Side-chain changes in a nanobody against a CheW-like protein

The target is a CheW-like domain-containing protein from Halostagnicola.

Target sequence: MEETNERDAVDVLEFELDTDGFCVEIGYIAEIVNCGELTNLPSTPAHIEGVLNLREEAVKVINLKRLLEVGEEYTDEKLIVFKRKDGADSRLGWLVDGVRGVHSFPPSEVEAGGDEPGVEGVIRQGDDFVIWLDPARMRI

Starting nanobody, numbered sequentially along the chain: QVQLQESGGGLVQAGGSLRLSCAASGSISGVLRITWYRQAPGKQREWVATMFLKRLLMYASSVEGRFTLSRDNAKNTVYLQMNSLKPEDTAVYYCNLVRDGREYWGQGTQVTVSS

In silico complex, binder last:
């Protein structure tokens, strides 16, 4: 289908950085784990926290707060592990403060994200916002 | 601890402009969100505008197209440019900042728009 302006709901995993809500499409996600001990990688960008060995598979762990330039400290260290990209040697994962759950949002609740890098849109929840991130639009 | 100080309020005729400033005592480059609220006498505080991350800007419908958020990280200051002011914009304007999961508030600045 060349045009995808349908009014289908968006299925997302909602998570937290500090106390603010973020989400990512559920289809990108392989699993969610507690972040264990990491192997440090020398000479990597500041947002690369290290590598987690997950069942004999390397997961490159992204400090999402550093990537977004909004901090670096975590209160609870959950890791959202993404599905492997074609040709990649390792999977990627995001460190987050917590996971709120899986939700569906109708398109009417989604506002455009403007030109903020990595933001697909914003979901209004009363006086609060949930920022919808697109992993494919993030620089890793 | 971050301390916030608003300034730039005052009395202005309808149709005029003001620029509010919110000066922070520390760096704002790592701030998750910065929000302006306003409160008119006898009314509940209402959301005006929010900057998430670096440049994700959201505005209340009552001010969209007239108000513009910006910031200057070198001066640790956030600005609210208010154009085409209306008497209904009369309120105390508060700056709110979230960093490391903690909320910080300024003491407010009065904006009065005469008809």
């Amino acid at each position: 289908m060349e045009e995808t302006n349908e009014r289908d709901a968006v299925d997302v995993l909602e998570f937290e950085l500090d106390t603010d809500g973020f989400c990512v499409e559920i289809g990108y996600i392989a699993e969610i784990v507690n972040c264990g001990e990491l192997t440090n990688l020398p000479s990597t960008p500041a947002h690369i926290e290290g590598v987690l060995n997950l069942r004999e598979e390397a997961v490159k762990v992204i400090n999402l707060k550093r990537l977004l330039e909004v901090g670096e400290e975590y209160t609870d260290e959950k890791l959202i592990v993404f599905k492997r990209k074609d040709g990649a040697d390792s999977r990627l994962g995001w460190l987050v403060d917590g996971v709120r759950g899986v939700h569906s949002f109708p398109p009417s609740e989604v506002e455009a994200g403007g030109d903020e890098p990595g933001v697909e849109g914003v979901i209004r929840q009363g006086d609060d916002f949930v920022i919808w991130l697109d992993p494919a639009r993030m620089r890793i | 601890q971050v301390q916030l100080q608003e300034s730039g309020g005052g009395l202005v005729q309808a149709g005029g402009s003001l620029r509010l400033s919110c000066a922070a005592s520390g760096s704002i480059s790592g701030v998750l969100r910065i929000t302006w609220y306003r409160q008119a006498p006898g009314k509940q505080r209402e959301w005006v505008a929010t900057m998430f991350l670096k440049r994700l800007l959201m505005y209340a419908s009552s001010v969209e197209g007239r108000f513009t958020l910006s910031r200057d990280n070198a001066k640790n200051t956030v600005y609210l440019q208010m154009n085409s002011l209306k008497p209904e914009d009369t309120a105390v304007y508060y700056c709110n900042l979230v960093r490391d999961g903690r909320e910080y508030w300024g003491q407010g600045t009065q904006v009065t728009v005469s008809s």

Every structure and binding effect described here is a computational prediction, not a measurement.

Trial 1 makes the nanobody changes Ser29Lys, Arg33Asn and Asp100His. In CDR1, Ser29 grazes target Glu69 and Arg33 forms a salt bridge with target Asp20, while Asp100 in CDR3 skims target Asp18. The predicted effect is negative, and the variant has no reliable binding mode. Losing the salt bridge is a plausible cause, although the changes cannot be separated.

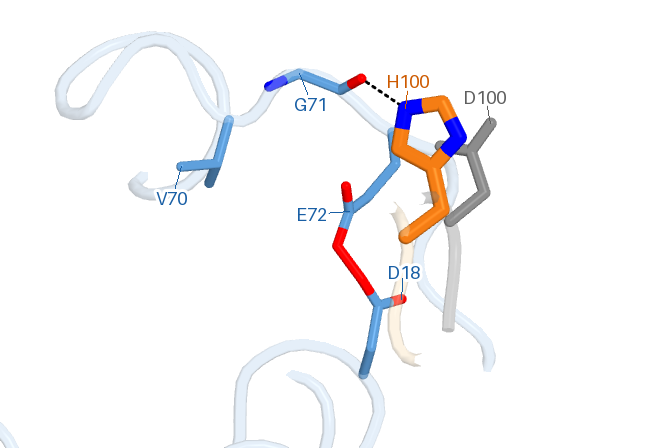
Asp100His near target Asp18, Val70, Gly71 and Glu72, with the old side chain gray, the new one orange and target residues blue. The close-ups each come from a single predicted structure, whose polar contacts are dashed; the text follows the consensus of the predictions, so the two can differ.

Trial 2 combines Leu32Tyr, Leu56Phe and Gly101Ile. Leu32 in CDR1 rests against target Asp20, Phe22 and Val70, and Leu56 in CDR2 against target Gly113, Val122 and Ile131. Gly101 in CDR3 makes a backbone hydrogen bond to target Asp18. Together they have a negative predicted effect, leaving the complex uncertain. Each new residue is larger, so crowding is possible at any of these sites.

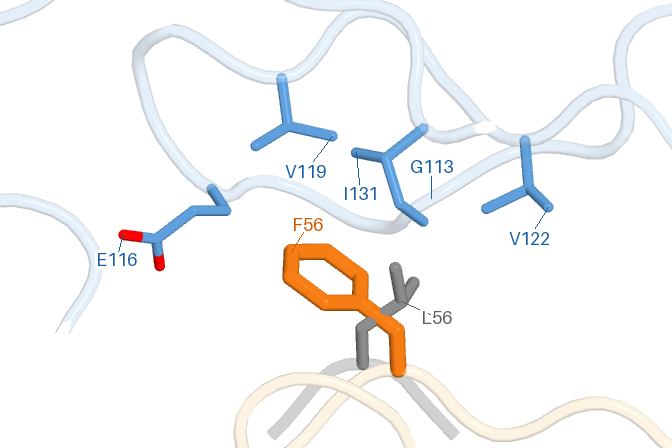
Leu56Phe beside target Gly113, Glu116, Val119, Val122 and Ile131.

Trial 3 introduces Leu32Asn, Arg55Tyr and Gly101Arg. Leu32 and Gly101 start with the contacts just described, while Arg55 in CDR2 lies along target Glu116 and Pro117 and makes a backbone hydrogen bond to Glu116. The predicted effect on binding is negative, and no dependable placement emerges. A polar amide may suit the Phe22 and Val70 patch poorly, but the other changes could contribute.

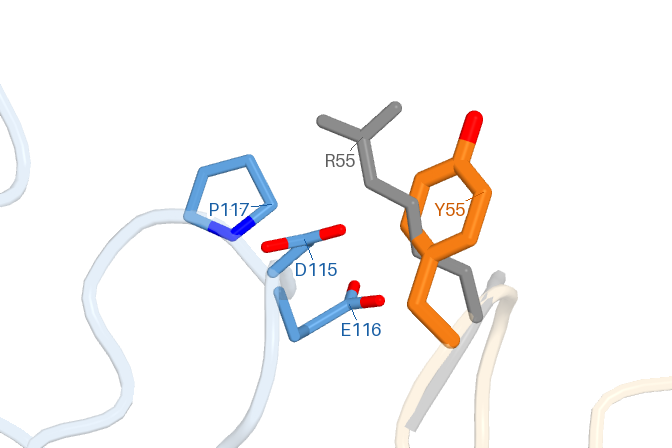
Arg55Tyr beside target Asp115, Glu116 and Pro117.

Trial 4 makes the single change Phe52Val in CDR2, where the ring contacts target Phe129 and Ile131. The predicted effect is neutral, so the starting sequence remains the working design. Val52 keeps only the Ile131 contact. Nanobody Leu32 now also reaches Ile131, while Leu56 loses touch with Val122 and Ile131. The hydrophobic cluster appears able to rearrange around a smaller side chain without net benefit.

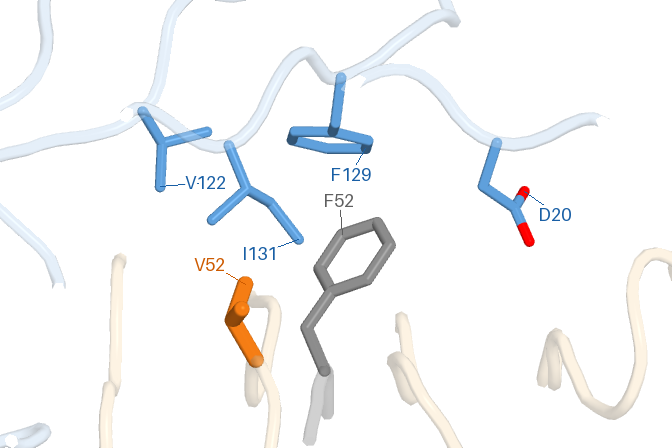
Phe52Val with target Asp20, Val122, Phe129 and Ile131.

Trial 5 tests Arg33Thr, replacing the arginine that lies against target Asp20 and pairs with its charge. Here the predicted effect is negative, and the nanobody cannot be placed with confidence. Threonine is short and uncharged, so it cannot reproduce the salt bridge. Because the change is made alone, it supports an important role for Arg33 and offers a possible explanation for trial 1.

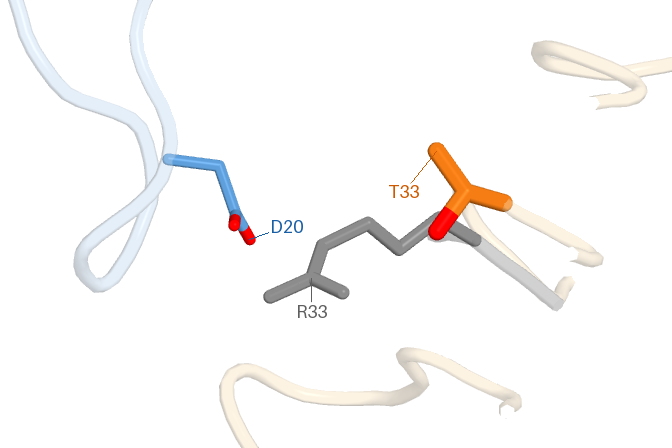
Arg33Thr opposite target Asp20.

In trial 6, Leu32Arg replaces the leucine that meets target Asp20, Phe22 and Val70. This change has a negative predicted effect and yields no trustworthy complex. Although acidic Asp20 is close, arginine would also bring a charged group against the nonpolar Phe22 and Val70. The cost of burying that charge probably outweighs any attraction.

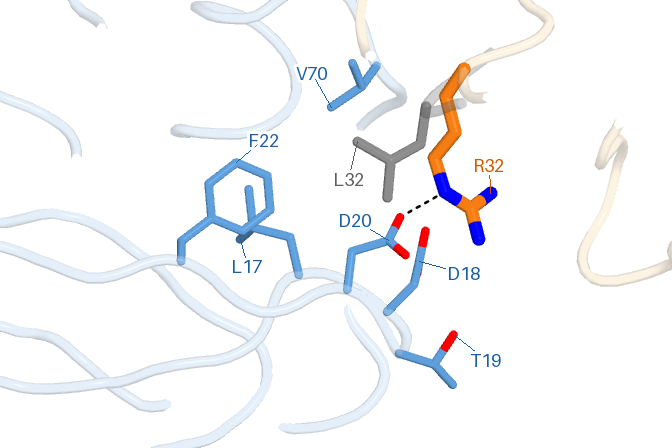
Leu32Arg among target Leu17, Asp18, Thr19, Asp20, Phe22 and Val70.

Trial 7 tests Arg55Asn, at the residue that runs along target Glu116 and Pro117 and forms a backbone hydrogen bond with Glu116. The predicted effect is negligible, and the change is not kept. Asn55 gives up the packing but retains the hydrogen bond. This suggests that the main chain matters more here than the length or charge of arginine.

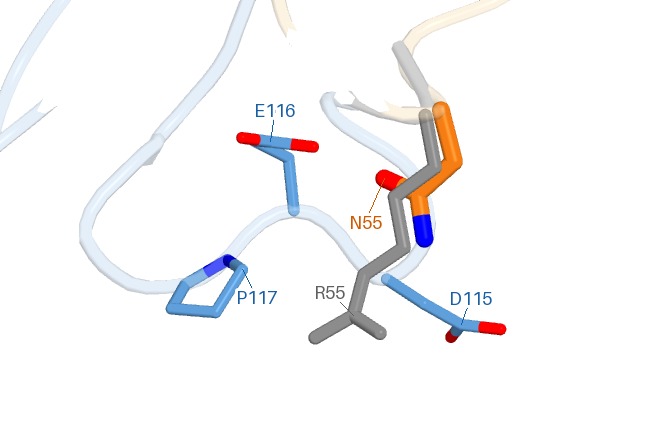
Arg55Asn next to target Asp115, Glu116 and Pro117.

Trial 8 combines Gly30Lys, Arg55Trp and Asp100Tyr. Gly30 in CDR1 only brushes target Glu69, Val70 and Gly71, Arg55 sits on target Glu116 and Pro117, and Asp100 is marginally in contact with target Asp18. For this set the predicted effect is negative, with no well-defined binding mode. Both sets containing an aromatic residue at 55 have fared poorly, but neither isolates it as the cause.

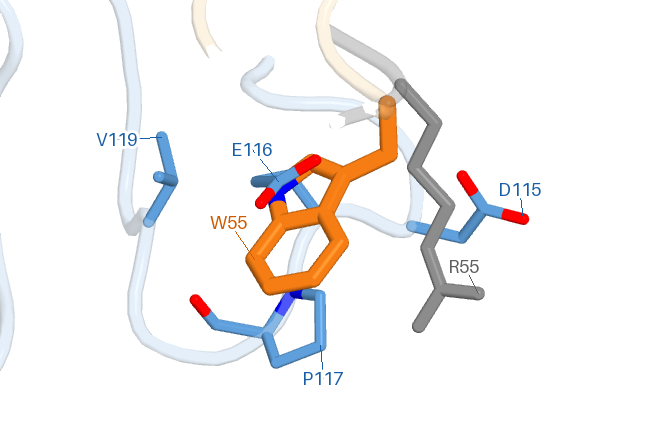
Arg55Trp near target Asp115, Glu116, Pro117 and Val119, with the variant superimposed on the earlier design's pose.

Trial 9 makes the change Phe52Leu, exchanging the ring that contacts target Phe129 and Ile131 for an aliphatic side chain. A neutral effect is predicted, and Phe52 stays. Leu52 holds both contacts and adds target Val122. Elsewhere, nanobody Leu53 reaches Ile131 and Arg55 forms a salt bridge with target Glu116, but Leu56 leaves Ile131 and Gly101 loses its hydrogen bond to target Asp18. The gains and losses apparently cancel.

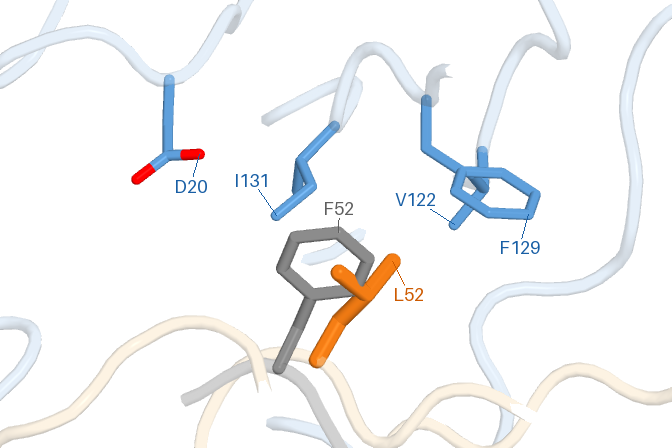
Phe52Leu with target Asp20, Val122, Phe129 and Ile131.

Trial 10 tests Gly101Lys, at the glycine whose backbone bonds to target Asp18. The predicted effect is essentially nil, and the working design is unchanged. Lys101 lies against target Asp18 and Thr19 in place of the hydrogen bond, without forming a salt bridge. The exchange seems even, and it shows that the model does not strictly require glycine here.

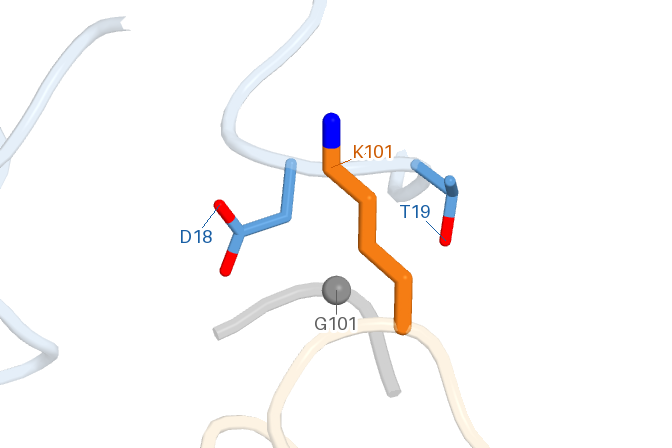
Gly101Lys beside target Asp18 and Thr19.

Trial 11 introduces Gly30Trp, where the glycine has only glancing contact with target Glu69, Val70 and Gly71. The predicted effect is positive, and the variant becomes the working design. Trp30 settles against target Arg66, at the end of a helix, and Glu69 and Gly71 in the following loop. Its broad ring probably covers surface that glycine leaves bare, including the nonpolar stems of the charged side chains.

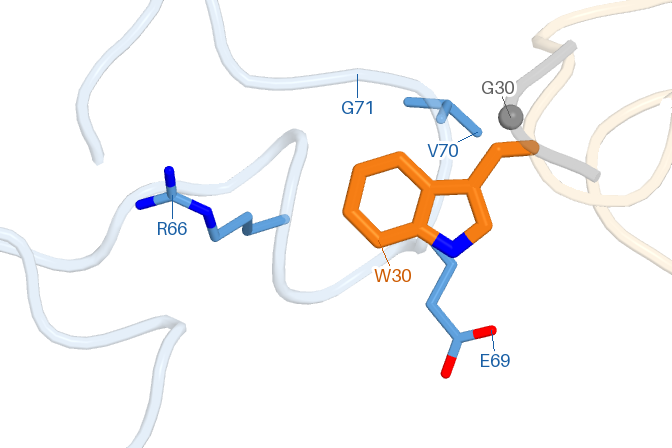
Gly30Trp with target Arg66, Glu69, Val70 and Gly71.

Trial 12 applies Lys54Phe, Leu56Tyr and Gly101Asn. In the working design, Lys54 in CDR2 forms a salt bridge with target Glu69 and a backbone hydrogen bond to target Glu116. Leu56 contacts target Gly113, Glu116 and Val122, and Gly101 bonds to target Asp18. A strongly negative effect is predicted, and the arrangement of the complex becomes unreliable. Loss of the charge pair and crowding at 56 are both candidate causes.

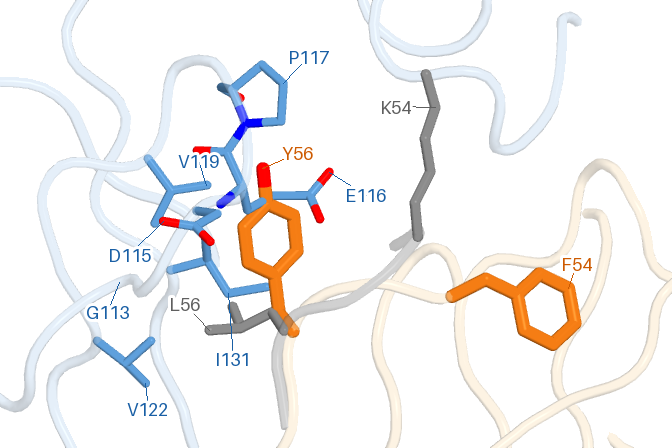
Leu56Tyr and Lys54Phe near target Gly113, Glu116, Pro117, Val122 and Ile131, with the variant superimposed on the earlier design's pose.

Trial 13 combines Leu32Thr, Lys54Leu and Gly101Pro. These replace the leucine on target Asp20, Phe22 and Val70, the lysine bound to target Glu69 and Glu116, and the glycine bonded to target Asp18. The predicted effect is strongly negative, with no credible placement of the nanobody. Threonine offers less nonpolar surface, leucine cannot form a salt bridge, and proline restricts the backbone and lacks an amide hydrogen. Any of these could be responsible.

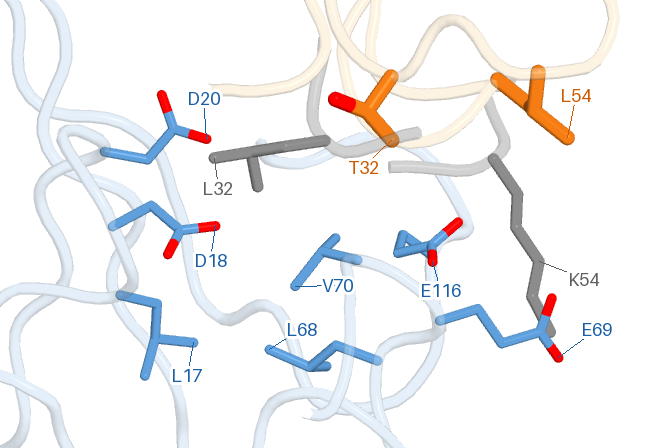
Leu32Thr and Lys54Leu with target Leu17, Asp20, Leu68, Glu69, Val70 and Glu116.

Trial 14 tests Leu32Met, again at the leucine touching target Asp20, Phe22 and Val70. The change has a large positive predicted effect and joins Trp30 in the working design. Met32 preserves those contacts and extends to target Leu17, while nanobody Leu53 gains contact with target Phe22 and Ile131. Methionine is nonpolar like leucine but longer and unbranched, which probably lets it reach farther into this patch and allows its neighbor to fit more closely.

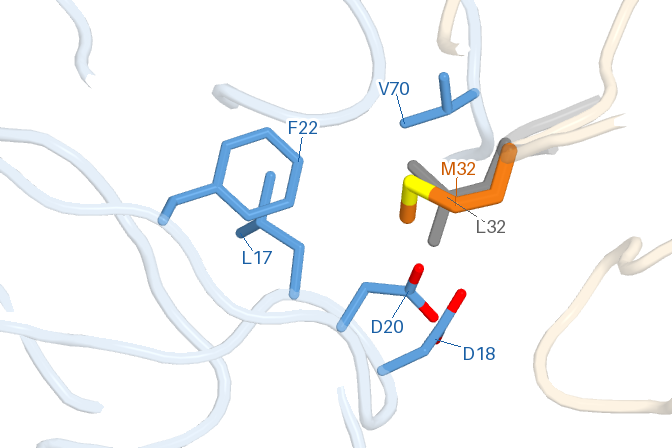
Leu32Met among target Leu17, Asp18, Asp20, Phe22 and Val70.

Trial 15 makes the changes Ser29Met, Phe52Tyr and Leu56Ser. Ser29 grazes target Glu69, and Phe52 contacts target Phe129 and Ile131. Leu56 now lies against target Gly113, Glu116, Val122 and Ile131, with a backbone hydrogen bond to Glu116. Their combined predicted effect is strongly negative. Met29 and Tyr52 keep the contacts of their predecessors, whereas Ser56 is left with only a hydrogen bond to the Gly113 backbone. Lost hydrophobic packing at 56 is the likeliest reason, although the tyrosine hydroxyl may also be costly.

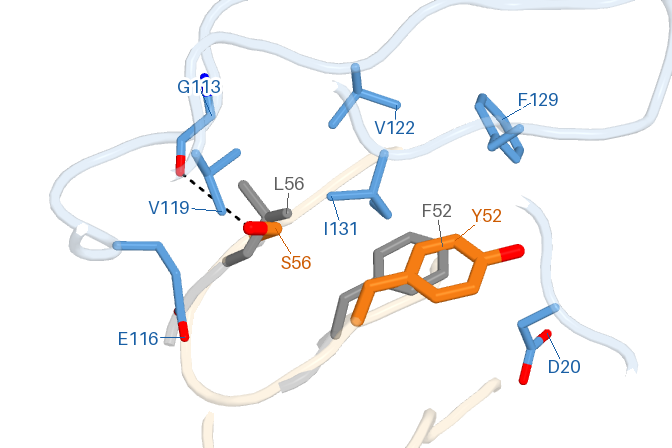
Leu56Ser and Phe52Tyr with target Gly113, Glu116, Val122, Phe129 and Ile131.

Trial 16 tests Met32Asn, replacing the side chain that spans target Leu17, Asp20, Phe22 and Val70. The predicted effect is large and negative. Asn32 abandons those residues to contact and hydrogen-bond with target Asp18. Nanobody Trp30 also loses target Val70, Leu53 loses target Ile131, and Gly101 loses its bond to Asp18. A new polar contact apparently cannot compensate for vacating the nonpolar patch, in keeping with the arginine result at this position.

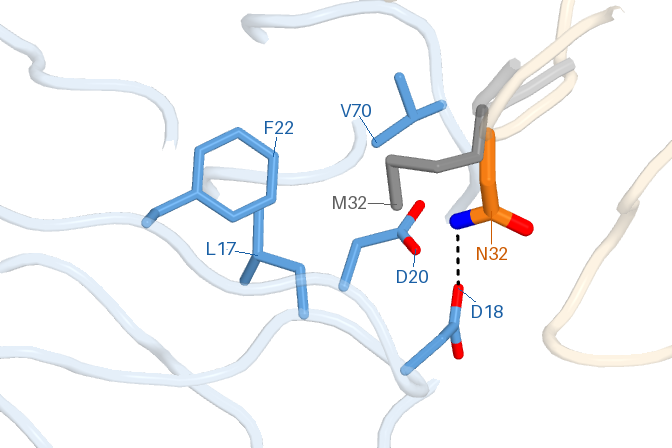
Met32Asn among target Leu17, Asp18, Asp20, Phe22 and Val70.

Trial 17 combines Ser29Leu, Met58Val and Asp100Asn. Ser29 brushes target Glu69, Met58 in CDR2 contacts target Glu111, Val122 and Phe129, and Asp100 skims target Asp18, Val70 and Gly71. The predicted effect is positive, and the whole set is kept. Leu29 makes no lasting target contact, Val58 retains only Phe129, and Asn100 remains peripheral, so the contacts do not explain the gain. Removing a negative charge near Asp18 may help, but no change is tested alone.

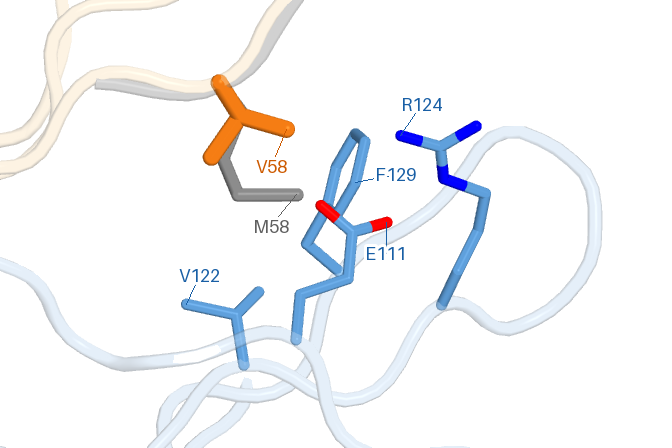
Met58Val beside target Glu111, Val122, Arg124 and Phe129.

The best design overall carries Ser29Leu, Gly30Trp, Leu32Met, Met58Val and Asp100Asn. Its interface is modelled with confidence, and its predicted binding is far better than that of the starting nanobody.

Final sequence: QVQLQESGGGLVQAGGSLRLSCAASGSILWVMRITWYRQAPGKQREWVATMFLKRLLVYASSVEGRFTLSRDNAKNTVYLQMNSLKPEDTAVYYCNLVRNGREYWGQGTQVTVSS

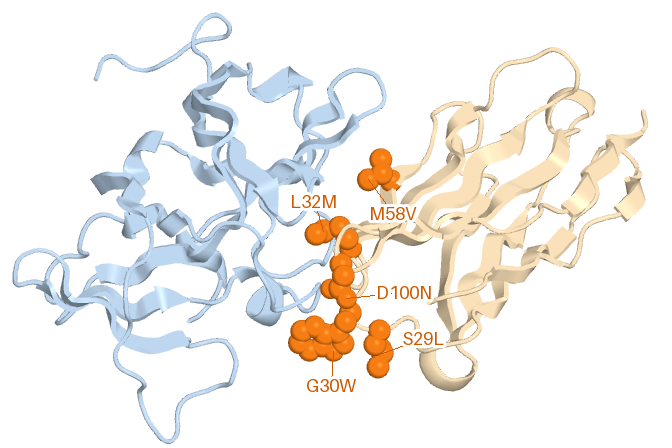
The final complex, with the target pale blue, the nanobody pale orange and the side chains that differ from the start as orange spheres.

For this target, the predictions favor nonpolar packing flanked by positive charges. Nanobody position 32 is best served by a long, flexible, nonpolar side chain, with methionine covering target Leu17, Phe22 and Val70. At position 30, a broad tryptophan ring suits the surface from target Arg66 to Gly71. Nanobody Phe52, Leu53, Leu56 and Val58, with framework Trp47, together cover the hydrophobic face formed by target Val122, Phe129 and Ile131. Arg33 pairs with target Asp20 and Lys54 with target Glu69, while the CDR2 backbone bonds to target Glu116. There is latitude for valine or leucine at 52, asparagine at 55 and lysine at 101, though none brings a predicted gain.

The predictions disfavor polar or charged residues at 32 and loss of the arginine at 33. Replacing Lys54, putting an aromatic residue at 55 or 56, and shrinking Leu56 to serine also appear unfavorable, but that evidence comes only from combined changes.